A phenylalanine on a helix, flanked by charged side chains, marks this binding site on a bacterial mRNA interferase. The binder is a 76-residue minibinder with two helices. All structures and binding effects below are a prediction model's plausible guesses, and none is measured.

Target: MMRPRRGEVWLVDFGEPVGREQSRPRPAVVASADALNESPAGVIMVVPCTTARRGLPSHIEIEPGESGLDGVSYAKCEDLKSISEQRLITRLGRVGPEVSFSIGRVLRFLLEL

Starting binder: RRFTRRERRRRKRLLEEWAAYRDEWDAAAVRYFRLMGEAARNGASGAILREARSLQRRMRAALARQDQAGEEYLRV

Modelled complex:
């Protein structure tokens, strides 16, 4: 009965890989508005995380702690994707306002909004 | 860049305001889309349309305040 909320970090089953897509459960930040997350659409939008540091301006650093991550990770904003909420495995934690604000800024930039 | 203690406090307050206005927008949007789904299924009464307009005004106001807080944060 746990509903995903914007800013939460979840472990996600992304399913079968296609090309170089991630193929194993990975953490992701819920990026969609709660109006979508709580809707009967059954989908949410997430930003997958990686531990690999690439230095890209579209990657937002997330510290361990309240995020529930074991170490420093990076939200890959260019990898934003829509997934079925059924792919959510477990809630790890949440990001703080600064990370949430930064993700929003990068997504607006990438989408020309 | 490095921030003074006063600047750090101001930045924290602005992010909290930004997040609070985003939460206001989210709450209103949840209600708004619920009403629109009901209207699509059962038709839109005058009461439903009045509430939807009120929610749209709240959403617009919350978004404007959220944008203002974010812009001020960037200026610090």
């Amino acid at each position: 009965m746990m509903r995903p909320r914007r800013g939460e970090v979840w472990l996600v089953d992304f399913g079968e890989p296609v090309g170089r897509e991630q193929s194993r459960p990975r953490p992701a930040v819920v990026a969609s508005a709660d109006a979508l997350n709580e809707s009967p659409a059954g989908v949410i939008m997430v930003v997958p995380c990686t531990t690999a540091r690439r230095g890209l301006p579209s990657h937002i650093e997330i510290e361990p702690g309240e995020s529930g991550l074991d170490g420093v990770s990076y939200a890959k904003c260019e990898d934003l994707k829509s997934i079925s909420e059924q792919r959510l495995i477990t809630r790890l934690g949440r990001v703080g306002p600064e990370v949430s604000f930064s993700i929003g800024r990068v997504l607006r930039f990438l989408l020309e909004l | 860049r490095r921030f003074t203690r006063r600047e750090r406090r101001r930045r924290k307050r602005l992010l909290e305001e930004w997040a609070a206005y985003r939460d206001e927008w989210d709450a209103a949007a949840v209600r708004y889309f619920r009403l629109m789904g009901e209207a699509a299924r059962n038709g839109a009464s005058g009461a439903i349309l009045r509430e939807a307009r009120s929610l749209q005004r709240r959403m617009r106001a919350a978004l404007a305040r959220q944008d203002q807080a974010g812009e001020e944060y960037l200026r610090v």

Initially, binder Leu15, Trp18, Tyr73 and Leu74 surround that phenylalanine, target Phe101, while binder Val30 and Phe33 cover a second patch around target Ala35. Each design makes substitutions in the parent sequence, meaning the best binder so far.

## Design 1

True or false: would W18Y with L74E cost the binder some binding?

Result: True, binding is predicted to fall. Binder Trp18 and Leu74 both rest against target Phe101, and the variant cannot be placed reliably. A smaller ring and a new charge may cover that hydrophobic residue less well.

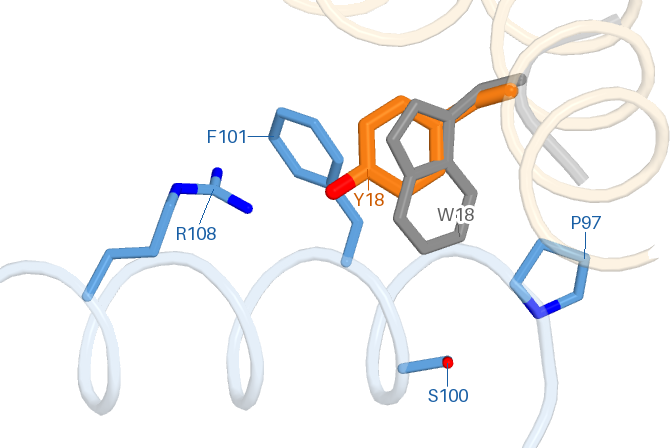
W18Y overlaid on the parent pose, old side chain gray and new orange, with target Pro97, Ser100, Phe101 and Arg108 in blue. In every panel, a dashed line is a polar contact in that particular model; the text goes by what most predictions agree on, which may be fewer bonds.

## Design 2

Does the R22I, V30L, L74V variant gain or lose affinity?

Result: It loses predicted affinity. Isoleucine cannot make binder Arg22's hydrogen bond to target Ser100, and the other substitutions reshape side chains touching target Ala35 and Phe101. Without a dependable pose, the cause stays open.

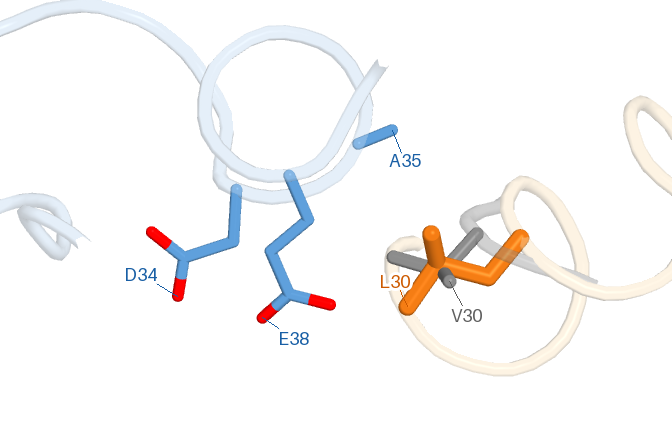
V30L beside target Asp34, Ala35 and Glu38.

## Design 3

Where does the W18F, R22E, R50E variant stand relative to the parent sequence?

Result: Far behind in predicted binding. Binder Glu22 might seem to suit target Arg6, yet no convincing complex emerges. Shrinking binder Trp18 could cost packing on target Ser100 and Phe101, whereas binder Arg50 has no lasting contact to lose.

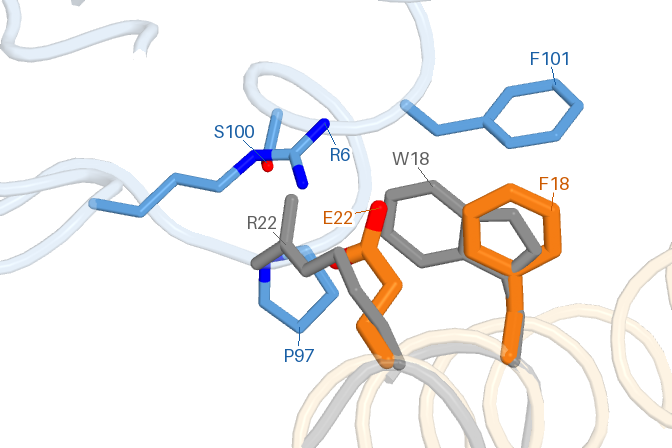
R22E and W18F overlaid on the parent pose, with target Arg6, Ser100 and Phe101.

## Design 4

Should E71D be avoided?

Result: No, it boosts predicted binding. Binder Glu71 makes no steady contact, and the shorter aspartate only grazes target Arg105. Binder Asp67 gains a salt bridge with target Arg108, so the benefit may be indirect. E71D is carried forward.

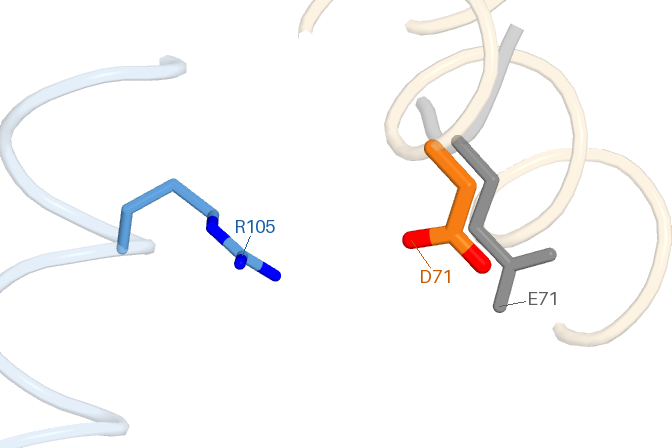
E71D near target Arg105.

## Design 5

Is A19E likely to make the binder stickier?

Result: No, it is predicted to be much less sticky. Binder Ala19 just brushes target Pro97, and the variant's placement is uncertain. A long, charged side chain probably fits poorly against that nonpolar ring.

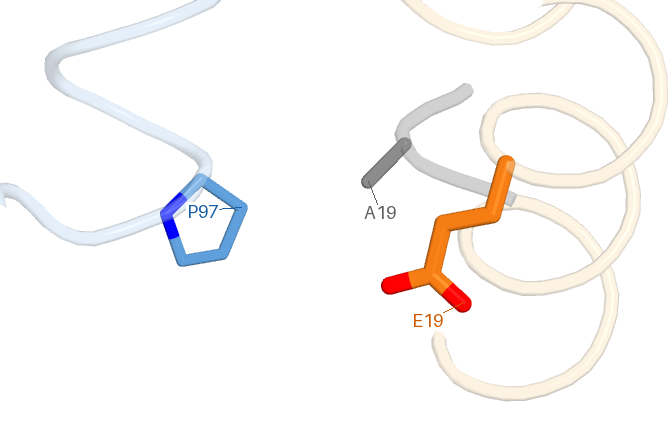
A19E next to target Pro97.

## Design 6

True or false: would R22Q, A27D and Y73V together cost some binding?

Result: False; predicted binding improves. Binder Gln22 gives up the hydrogen bond to target Ser100 but still touches target Arg6, now without like-charge repulsion. Binder Val73 keeps contact with target Phe101, and binder Asp27 has no steady partner. Elsewhere, binder Arg11 gains a salt bridge to target Glu98, and binder Ala19 settles onto target Pro97. All three substitutions are kept, their separate contributions unknown.

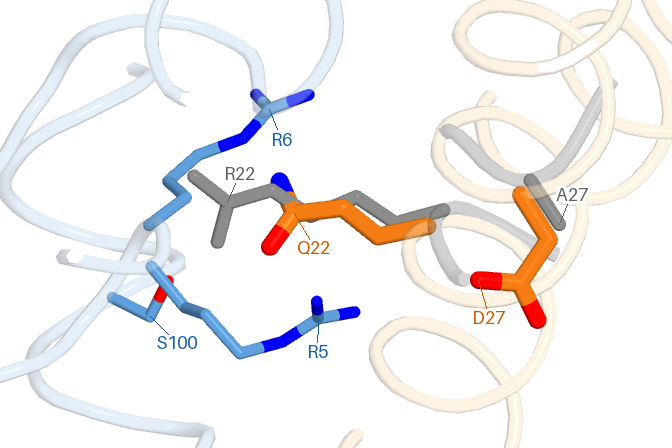
R22Q and A27D with target Arg5, Arg6 and Ser100.

## Design 7

Does the A29R, L74A variant gain or lose affinity?

Result: Its computed affinity falls sharply, and no reliable pose remains. Alanine probably cannot replace binder Leu74 against target Phe101 and Arg105, while arginine may crowd the spot where binder Ala29 skims target Ala35.

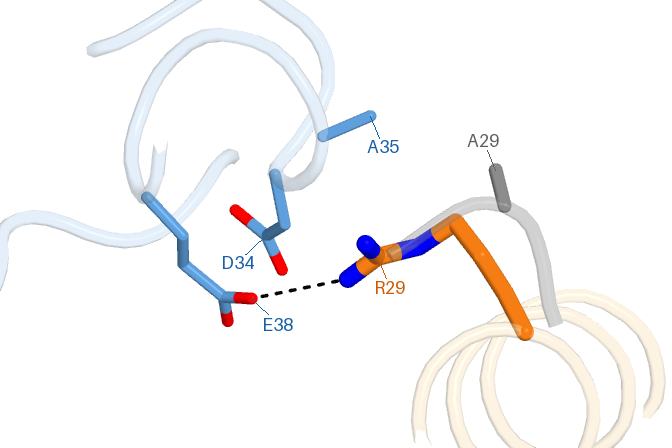
A29R near target Asp34, Ala35 and Glu38.

## Design 8

Where does the R5P, L63K variant stand against the parent sequence?

Result: Ahead in modelled binding, so both substitutions are kept. Binder position 5 has no stable contact before or after, and binder Lys63 brings a like charge near target Arg108 where leucine had no partner. The contacts do not explain the gain.

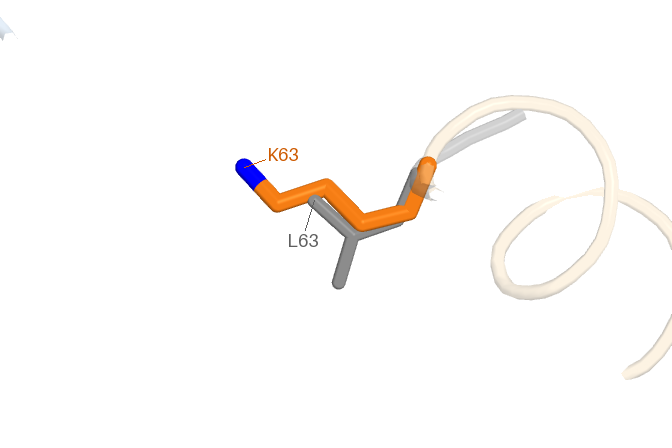
L63K, with no target residue close enough to draw.

## Design 9

Should W18Y with D26K be avoided?

Result: Yes, predicted binding drops steeply, and the pose is unresolved. In the current parent sequence, binder Asp26 forms a salt bridge with target Arg6, which lysine would presumably repel. Replacing binder Trp18 may also loosen packing on target Phe101.

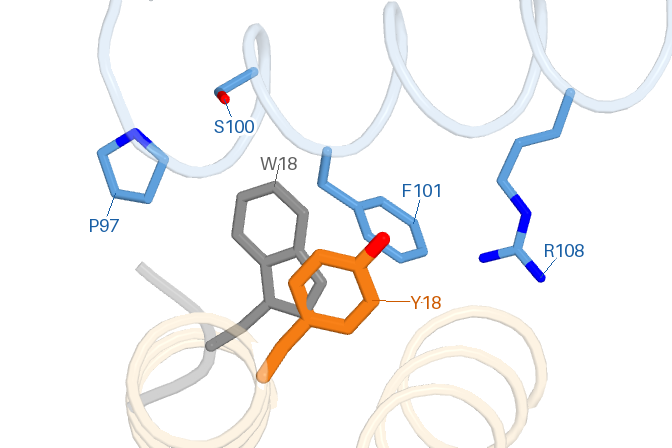
W18Y among target Pro97, Ser100, Phe101 and Arg108.

## Design 10

Are L15Y and V30I likely to make the binder stickier?

Result: No, it is expected to be less sticky. Binder Tyr15 meets target Pro97, Glu98 and Phe101 as leucine does, while binder Ile30 keeps target Asp34 but loses target Glu38. Either larger side chain may fit less snugly.

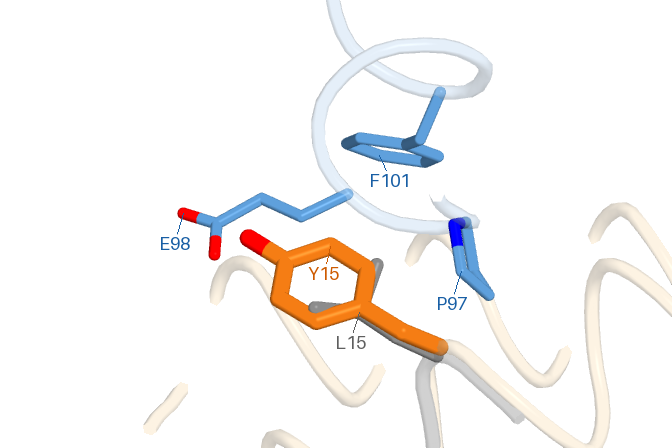
L15Y against target Pro97, Glu98 and Phe101.

## Design 11

True or false: would D26Y cost some binding?

Result: True, and the predicted loss is large. Tyrosine cannot form binder Asp26's salt bridge with target Arg6, and no trustworthy pose appears. This lone substitution suggests that the bridge outweighs repulsion from nearby target Asp34, although the ring's bulk could also hurt.

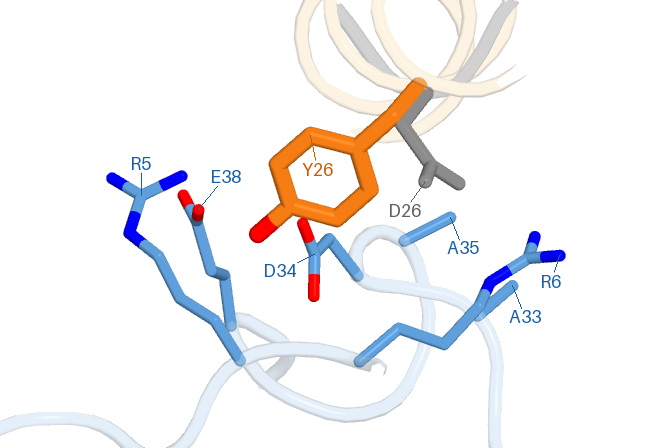
D26Y overlaid on the parent pose, near target Arg6, Ala33 and Asp34.

## Design 12

Does the R11L, L15V, R34F variant gain or lose affinity?

Result: It loses heavily in predicted affinity and has no settled placement. Binder Arg11 and Arg34 pair with target Glu98 and Glu38 respectively, salt bridges that nonpolar replacements cannot make. Shortening binder Leu15 may also leave a gap beside target Phe101.

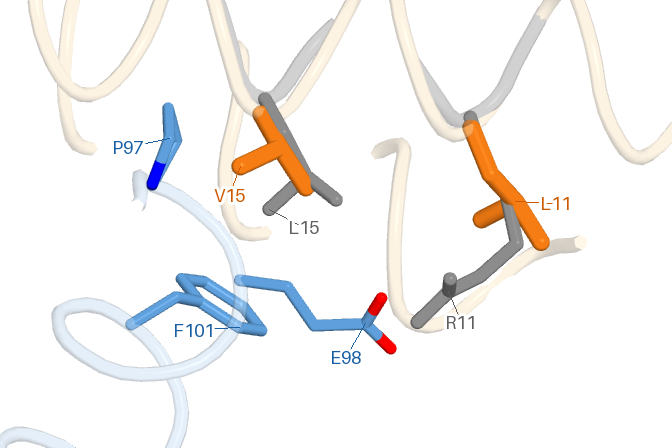
L15V and R11L overlaid on the parent pose, with target Pro97, Glu98 and Phe101.

## Design 13

Where does the R11N, D26N, G70E variant stand relative to the parent sequence?

Result: Far behind in computed binding. Where glycine only grazes target Phe101, binder Glu70 lies against it and forms salt bridges with target Arg105 and Arg108. However, the asparagines forfeit the bridges to target Glu98 and Arg6, binder Leu74 loses its packing, and binder Arg75 approaches the like-charged target Arg105. The new contacts apparently cannot repay these costs.

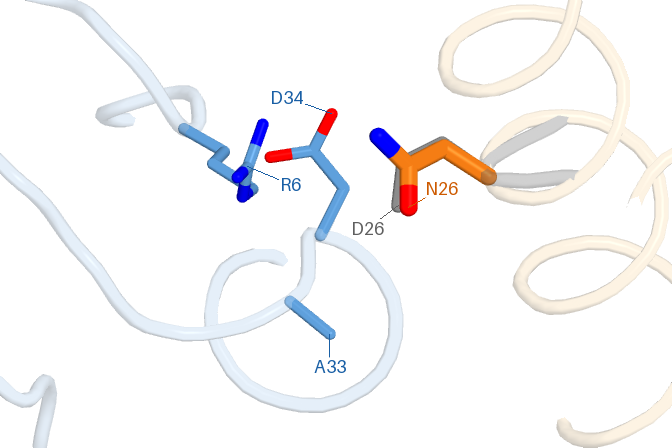
D26N beside target Arg6, Ala33 and Asp34.

## Design 14

Should the combination L15N, Q22W and F33V be avoided?

Result: Yes, modelled binding drops greatly, leaving no clear pose. Binder Leu15 turns polar beside target Phe101, binder Gln22 becomes bulky beside target Arg6, and binder Phe33 loses the ring that covers target Ala35 and Ser39. Any of these could be responsible.

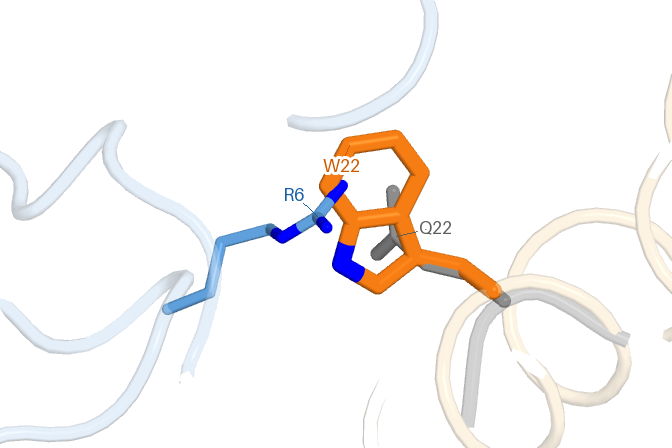
Q22W overlaid on the parent pose, beside target Arg6.

## Design 15

Are A19L, A29V and V73M likely to make the binder stickier?

Result: No, the prediction is far less sticky. The three binder positions adjoin target Pro97, Ala35 and Phe101 respectively, and each side chain grows. Crowding is plausible, but the pose is too uncertain to confirm it.

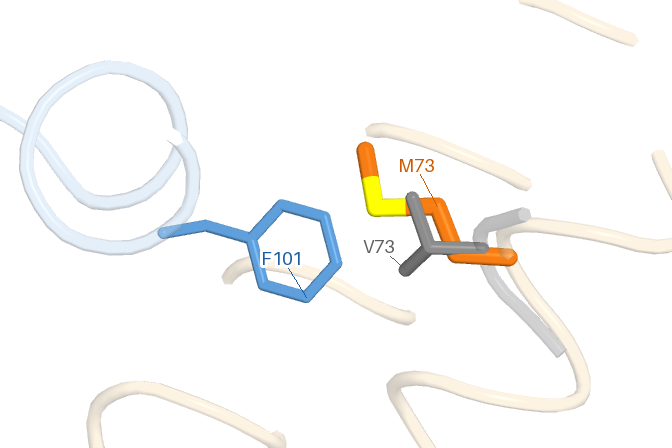
V73M next to target Phe101.

## Design 16

True or false: would R11Y, D26M and L74E together cost some binding?

Result: True, predicted binding is much weaker, with no credible pose. The charges that pair with target Glu98 and Arg6 disappear, and a carboxylate replaces binder Leu74's hydrophobic tip beside target Phe101. All three may contribute.

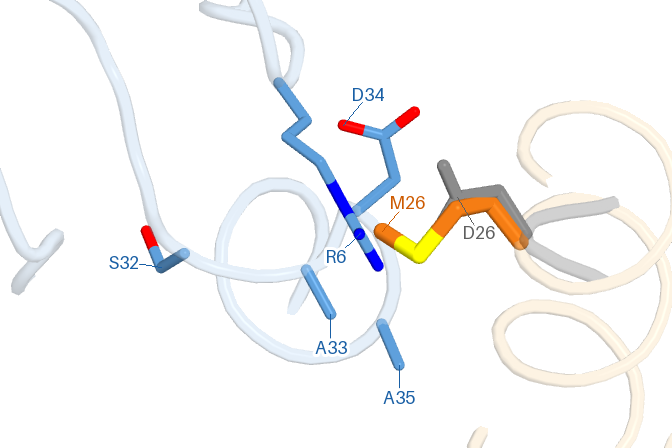
D26M overlaid on the parent pose, near target Arg6, Ala33 and Asp34.

## What the target wants

Design 8 is best overall. It carries R5P, R22Q, A27D, L63K, E71D and Y73V, and is predicted to bind far better than the start, through a confidently modelled interface.

Final binder: RRFTPRERRRRKRLLEEWAAYQDEWDDAAVRYFRLMGEAARNGASGAILREARSLQRRMRAAKARQDQAGDEVLRV

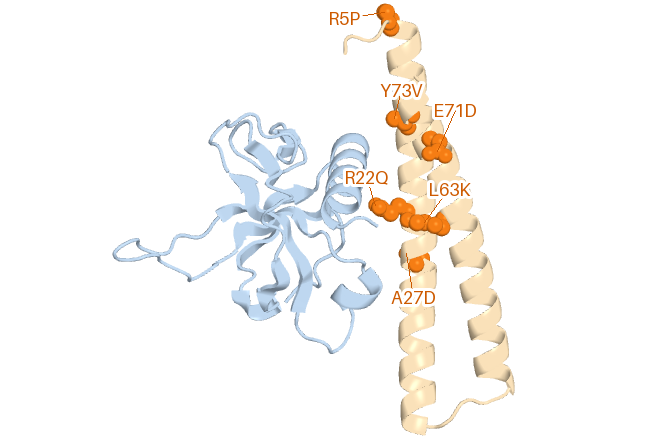
The final complex, target pale blue and binder pale orange, with side chains that differ from the start as orange spheres.

The predictions favor a hydrophobic collar of binder Leu15, Trp18, Val73 and Leu74 around target Phe101, with small binder Ala19 against target Pro97. At the second patch, they favor nonpolar binder Trp25, Val30 and Phe33 along the target's Ala33 to Ser39 stretch.

They also favor matched charges: binder Arg11 with target Glu98, binder Asp26 with target Arg6, and binder Arg34 with target Glu38. Neutral, polar binder Gln22 appears to suit target Arg6.

They disfavor enlarging binder Ala19, removing those paired charges, or making binder Trp18 and Leu74 smaller or more polar. Among the losses, only A19E and D26Y are tested alone, so the other cautions are inferences from combined substitutions.